Researcher: The binder, a nanobody, covers a patch of strands, helices and loops on a SpoU-type tRNA/rRNA methyltransferase domain protein from Alphaproteobacteria.

Target: MRLVLCGVQSPINIGMILRSAEIYRVAVLIHDAYGVFSDKGKVRTISDFGCGALQRHPPSIVKTLSVSDLRGRLVRSDTVAGAQSHLAFEWQAGDSLLIGNEYDGVPQDLAAASHASVTIPMPPGHFPKPESFDPIDSERAARIARQGMPSLNTAVAASAMISAAYARGLLG

Starting nanobody: QVQLVESGGGLVRTGGSLRLSCAASGSFFGNVPIKWYRQAPGLQREWIATIFSFGETYYASSVEGRFTGSRENEETVYLYLNNLEPEDTAVYYCEVESFEYGRSYWGQGTQVTVSS

Predicted structure:
Amino acid sequence: MRLVLCGVQSPINIGMILRSAEIYRVAVLIHDAYGVFSDKGKVRTISDFGCGALQRHPPSIVKTLSVSDLRGRLVRSDTVAGAQSHLAFEWQAGDSLLIGNEYDGVPQDLAAASHASVTIPMPPGHFPKPESFDPIDSERAARIARQGMPSLNTAVAASAMISAAYARGLLG
Amino acid sequence: QVQLVESGGGLVRTGGSLRLSCAASGSFFGNVPIKWYRQAPGLQREWIATIFSFGETYYASSVEGRFTGSRENEETVYLYLNNLEPEDTAVYYCEVESFEYGRSYWGQGTQVTVSS
């Protein structure tokens, strides 16, 4: 299993994911759609929250990403019907786990080309809807609020996926 | 699939300078950072620098201010070793982690020897 970060915007989330990836020796590809790596302050934050993982286990970084750039089976993280639990998912060599953007998820072309879906089961119940953290795009905030579904932080979800695969001896 | 070749090592006096180069060949997906390590006799391999294509270079504290990394292009980097001391005597390696193959590739190393 290896990670593909699809337009992840938070340098804190990126840093935390890189730390988990270093510990578990998981290769990371970042689709830097939002220029995070062009901002020195954000790169510093990635380095700090990764505790130096950025330097020791650096990701591959691309500005553009299409389906044809990715080899092997594509697995998206999703809560759709038919998604398999991360606790039972049978990872294969060369699998890429697609980690979606904090706001928009996995890009539609990559999601449509995905061979499988994996989810982290959560207890049923009422959770507060996430508030918008984007003061420029209120339509995104309204869309998140309308969905009303609980979600894990992106870095927490990625680390939970990695840890479950490791516990089953499927990381390699 | 991926090959790395270091060069530029040699014997220098204390206070001297060297330029190491790392040439990477093969298929790389995306901008791939190139890392420098060194291994002194009887010691563990030590990370010393990471050179990103986006203009950032990071150094271990043991070499910061004396060593300077630069990236010529996606496949070639240099490491300038200045104000060398006997403690800098080591085999110097470059390393790349391939996303496509999920593994690290290492060069054969280049010997740097600093005489008193």

Modeller: Every structure and binding outcome here is computed, not measured. Numbering is sequential along each chain, not by an antibody scheme. Each step is compared with the parent sequence, the best design so far.

Researcher: In the binder's CDR1, V32 grazes target S60. Does V32->N gain or lose affinity?

Modeller: It gains predicted affinity and is kept. N32 hydrogen-bonds to target S60, so an amide probably suits this polar spot better than valine, even though binder F29 loses packing.

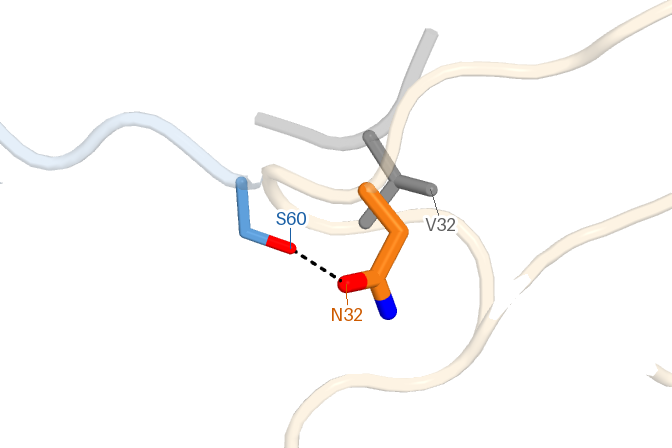
V32->N beside target S60, with the old side chain gray, the new one orange and target residues blue. Only one of the repeated predictions is pictured each time, with dashes for its possible hydrogen bonds; the text counts only contacts that most of the models share.

Researcher: Next is S53->P + Y58->F + E100->F. In CDR2, S53 brushes target I61 and Y58 rests on target Q55; in CDR3, E100 makes a backbone hydrogen bond to target R2. Tighter, looser or the same?

Modeller: Tighter, as modelled, and all three stay. P53 has no steady contact, F58 spreads across target V43, S47, L54 and Q55, and F100 meets target L29, V62 and D69. Added nonpolar packing may explain it, but the credit can't be divided.

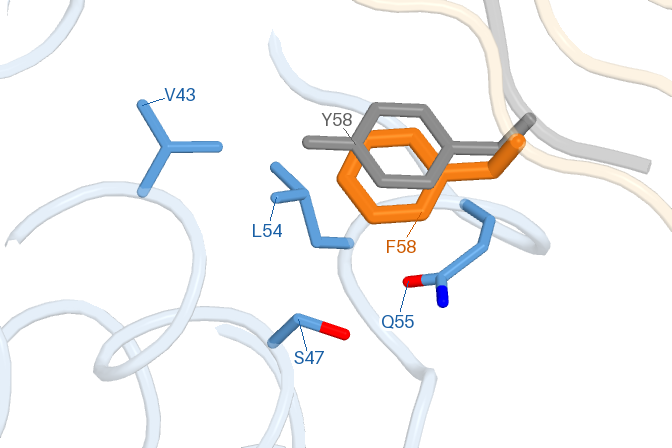
Y58->F with target V43, S47, L54 and Q55.

Researcher: Binder F54 lies on target F37, V43 and I61. Binder F99 covers target R2, V4 and A27 to L29, with a backbone hydrogen bond to R2. Does F54->M + F99->W + F100->R make it stickier?

Modeller: No, it is predicted to be far less sticky, with no reliable placement. Arginine may be unwelcome near target L29 and R71, but no single replacement can be blamed.

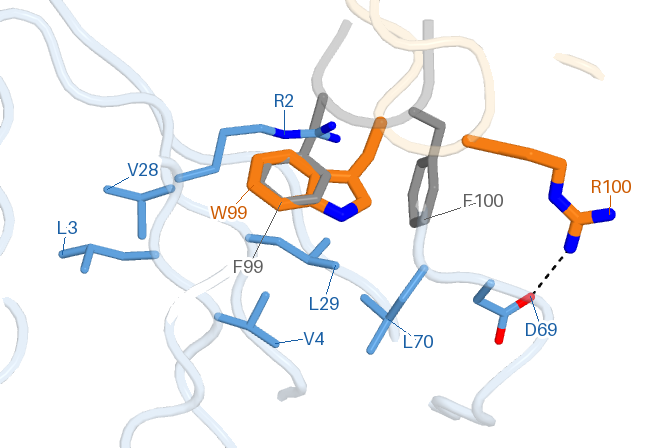
F99->W + F100->R with target R2, V4, L29 and D69.

Researcher: Binder F52, in CDR2, sits against target L54, P58 and I61. Does F52->L + F58->N + F99->A + F100->W weaken or strengthen binding?

Modeller: It greatly weakens predicted binding, leaving the pose uncertain. Four interface phenylalanines change together; alanine and asparagine probably give up much of their packing.

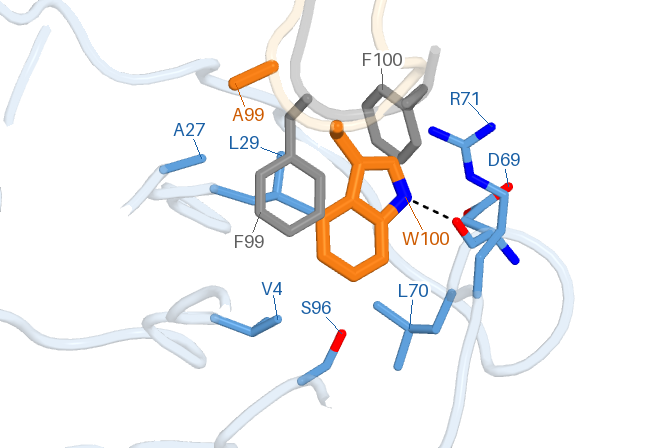
F99->A + F100->W with target V4, A27, L29 and R71.

Researcher: N32->L + F52->W + F54->L + F99->Q alters the hydrogen-bond partner of target S60 and three of those packed rings. Is affinity gained or lost?

Modeller: Much is lost in the prediction, and no dependable complex emerges. Leucine cannot make a side-chain hydrogen bond, and glutamine is polar for a largely hydrophobic site. Either might matter.

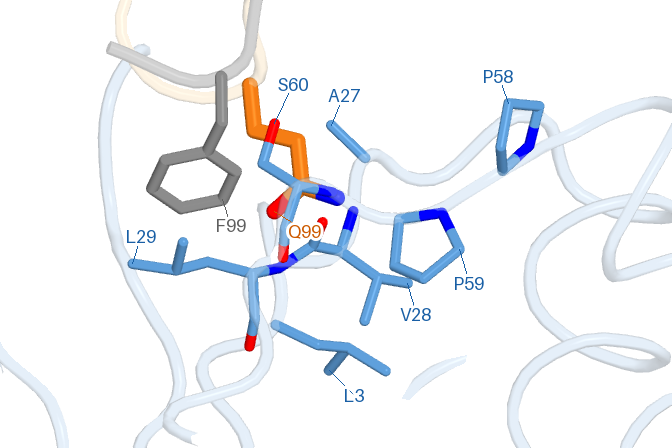
F99->Q laid onto the parent's pose, with target A27, V28, L29 and S60.

Researcher: What is the verdict on F99->T alone, at the ring covering target R2, V4 and A27 to L29?

Modeller: Far looser, computationally, with no trustworthy pose. This isolates binder position 99: threonine is probably too small to cover those strands.

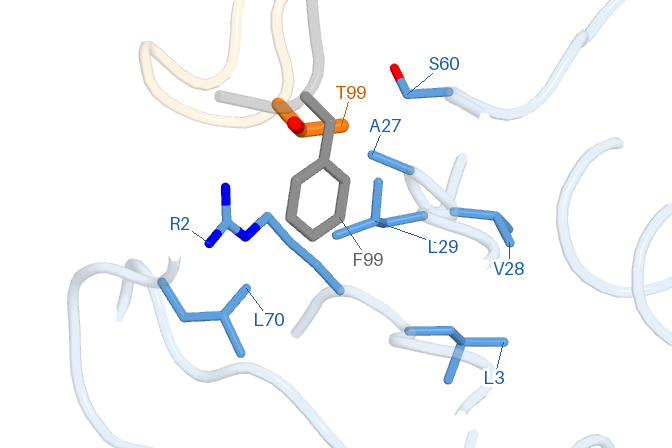
F99->T laid onto the parent's pose, with target R2, A27, V28 and L29.

Researcher: And F52->L alone, where the ring contacts target L54, P58 and I61? Stickier?

Modeller: Yes, predicted stickier, and it is carried forward. L52 packs against target F37 and L54, while binder N31 regains a backbone hydrogen bond with target I61 and binder P53 settles against I61 too. The smaller side chain may let both loops seat better.

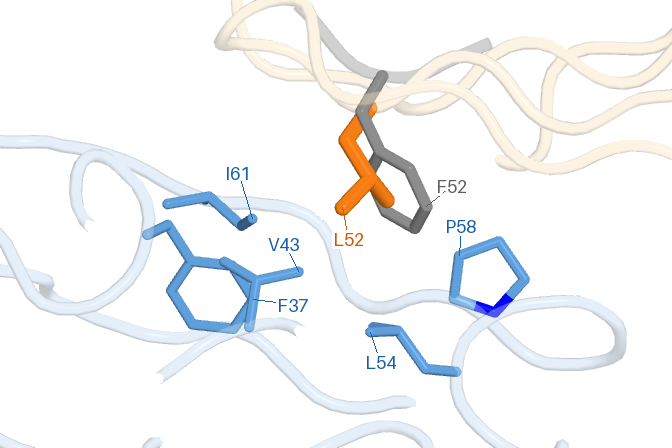
F52->L with target F37, L54, P58 and I61.

Researcher: Binder E56, in CDR2, touches target V43, and binder E97, in CDR3, skims target H57 and S60. F99 still covers the strands. Does E56->I + E97->P + F99->W weaken or strengthen binding?

Modeller: It strengthens modelled binding, and the trio is kept. I56 packs on target F37 and V43; P97 makes only glancing contact. W99 retains the old contacts, reaches target L70 and R71, and adds hydrogen bonds to the backbone of target L3 and, through its own backbone, to target S60. Indole offers more surface and an NH donor, a plausible contribution, though not an isolated one.

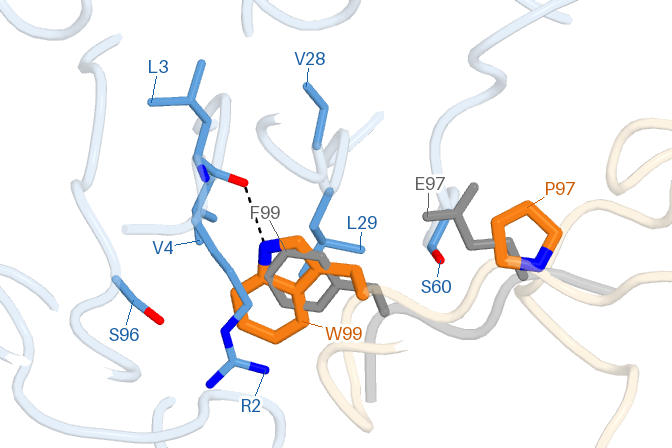
E97->P + F99->W with target R2, L3, V4, L29 and S60.

Researcher: Binder L52 touches target F37 and L54, binder F58 touches target L54 and Q55, and binder P97 grazes target P58 and S60. Does L52->F + F58->L + P97->M gain or lose affinity?

Modeller: It loses much predicted affinity. F52 resumes its old contacts, and binder P53 leaves target I61. L58 keeps the same partners, and M97 hardly engages. Undoing the leucine at 52 probably contributes.

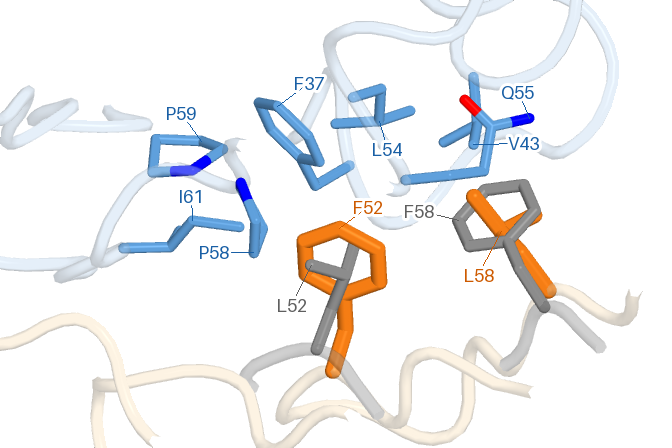
L52->F + F58->L with target F37, L54, Q55 and I61.

Researcher: Binder F100 now packs against target L29 and S60, with a backbone hydrogen bond to target R71. Your verdict on F100->I?

Modeller: Looser, by prediction. I100 touches target R71 and backbone-bonds to target R2, but leaves L29 and S60, and binder W99 loses its bond to target S60. Hydrophobicity alone seems insufficient; the ring's reach probably matters.

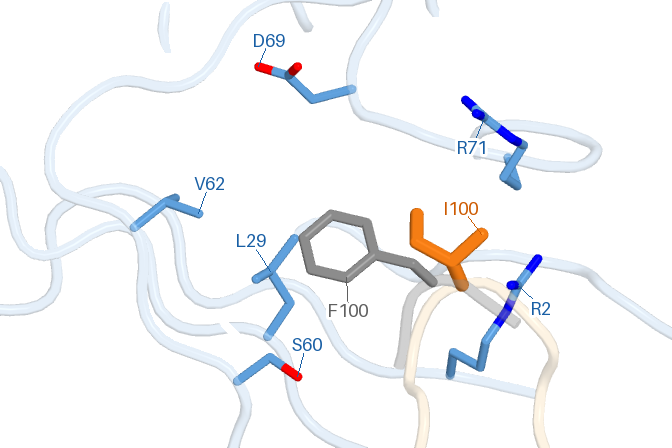
F100->I with target R2, L29, S60 and R71.

Researcher: Binder P33, in CDR1, lies along target P58, P59 and S60. Binder L52 meets target F37 and L54, binder P53 meets target I61, and binder S98, in CDR3, brushes target S60. Is P33->V + L52->F + P53->I + S98->G stickier?

Modeller: No, far less sticky in the model. The pose shifts: V33 retains only target P58, F52 trades target F37 for P58, I53 disengages and G98 still only brushes S60. Binder N31 loses its hold on target I61 and V62. The prolines may help shape these loops, but the reversal at 52 confounds that reading.

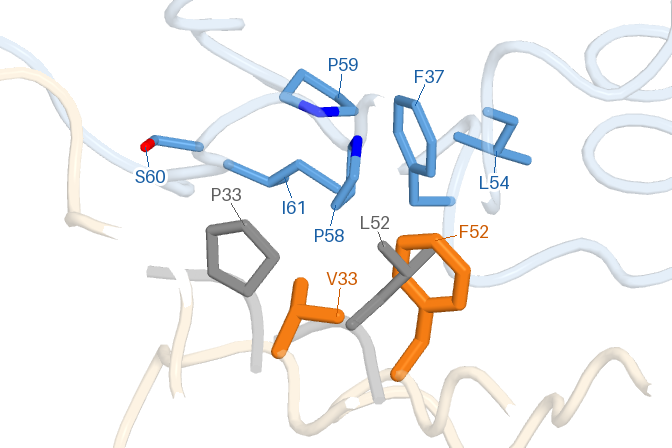
P33->V + L52->F with target F37, L54, P58, P59 and S60.

Researcher: Does S98->D alone, at that light contact with target S60, weaken or strengthen binding?

Modeller: It weakens computed binding. D98 finds no steady partner, binder W99 loses its bond to target S60, and binder N31 and L52 shed some packing. An unpaired charge may disturb the loop.

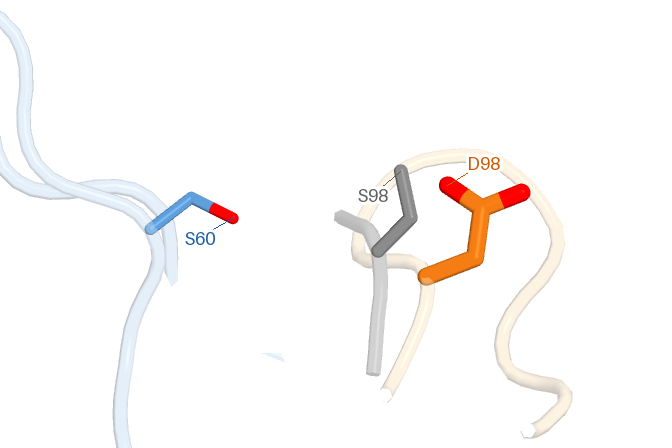
S98->D beside target S60.

Researcher: In CDR2, T50 hydrogen-bonds to the backbone of target Q55, F54 touches target I61 and K63, and I56 touches target F37 and V43. Binder F100 is on target L29 and S60. Does T50->Y + F54->E + I56->Y + F100->D gain or lose affinity?

Modeller: The predicted loss is large, with no credible binding arrangement. Acids replace packed rings and tyrosines may crowd their sites, but these effects are inseparable.

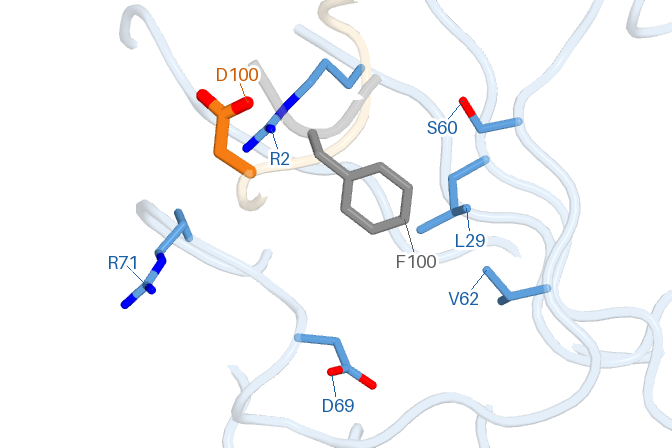
F100->D with target R2, L29, S60 and R71.

Researcher: G30->K + I34->V + T57->A + Y101->D spans all three CDRs, at residues without steady target contacts. Tighter, looser or the same?

Modeller: Tighter in the prediction, and all are kept. Only D101 approaches the target, grazing R2. Binder F58 regains target V43 and S47, and binder I56 trades target F37 for K40. The contacts don't clearly explain the gain.

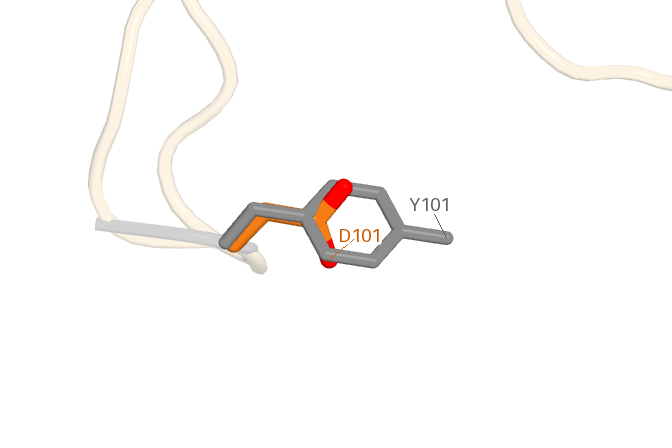
Y101->D, with no target residue close enough to draw.

Researcher: Binder N31 backbone-bonds to target I61, which binder P53 also touches. Binder F58 spans target V43, S47, L54 and Q55, and W99 covers the target strands. Is N31->I + P53->I + F58->L + W99->Q stickier?

Modeller: No, it is expected to be far less sticky. I31 keeps the backbone bond and I53 still meets target I61, but L58 loses target V43 and S47. Q99 moves toward target P59, abandoning R2, V4 and L29. Losing the large ring probably hurts, as with threonine.

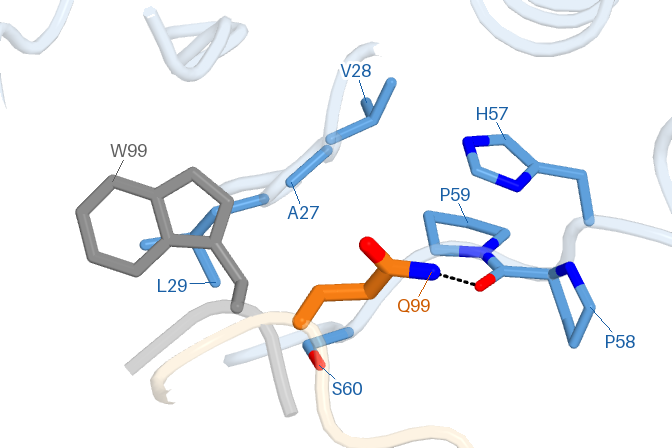
W99->Q with target A27, V28, P59 and S60.

Researcher: Which design comes out best, and what does this target want?

Modeller: The parent sequence carrying G30->K + I34->V + T57->A + Y101->D, with a confident modelled interface and predicted binding far better than at the start.

Final nanobody: QVQLVESGGGLVRTGGSLRLSCAASGSFFKNNPVKWYRQAPGLQREWIATILPFGIAFYASSVEGRFTGSRENEETVYLYLNNLEPEDTAVYYCEVPSWFDGRSYWGQGTQVTVSS

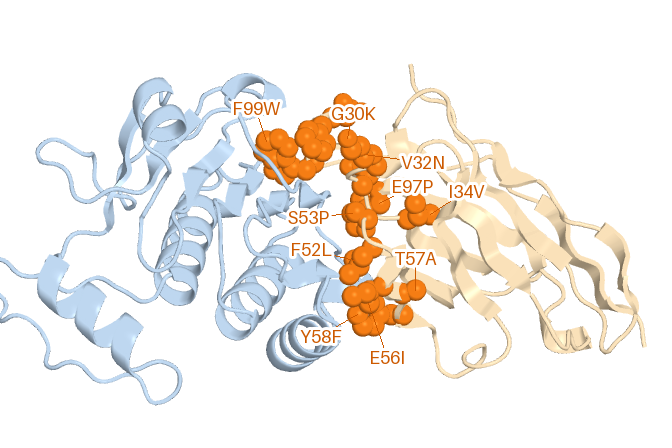
The whole final complex, target pale blue and binder pale orange, with side chains that differ from the start as orange spheres.

Modeller: The predictions favor a large aromatic at binder 99 over target R2, V4 and A27 to L29, with phenylalanine beside it at 100. They favor leucine over phenylalanine at binder 52, against target F37 and L54, and asparagine at binder 32 to pair with target S60.

Less directly, they support binder F58 and I56 along the target's helices, and binder P33, P53 and F54 along target P58 to K63. Binder N31, K35 and T50 hydrogen-bond to the target's backbone throughout much of the interface, at I61, R56 and Q55.

They argue against small or polar residues at binder 99, isoleucine at 100 and aspartate at 98. Charges at binder 54 or 100 also look risky, though those replacements appear only in combinations.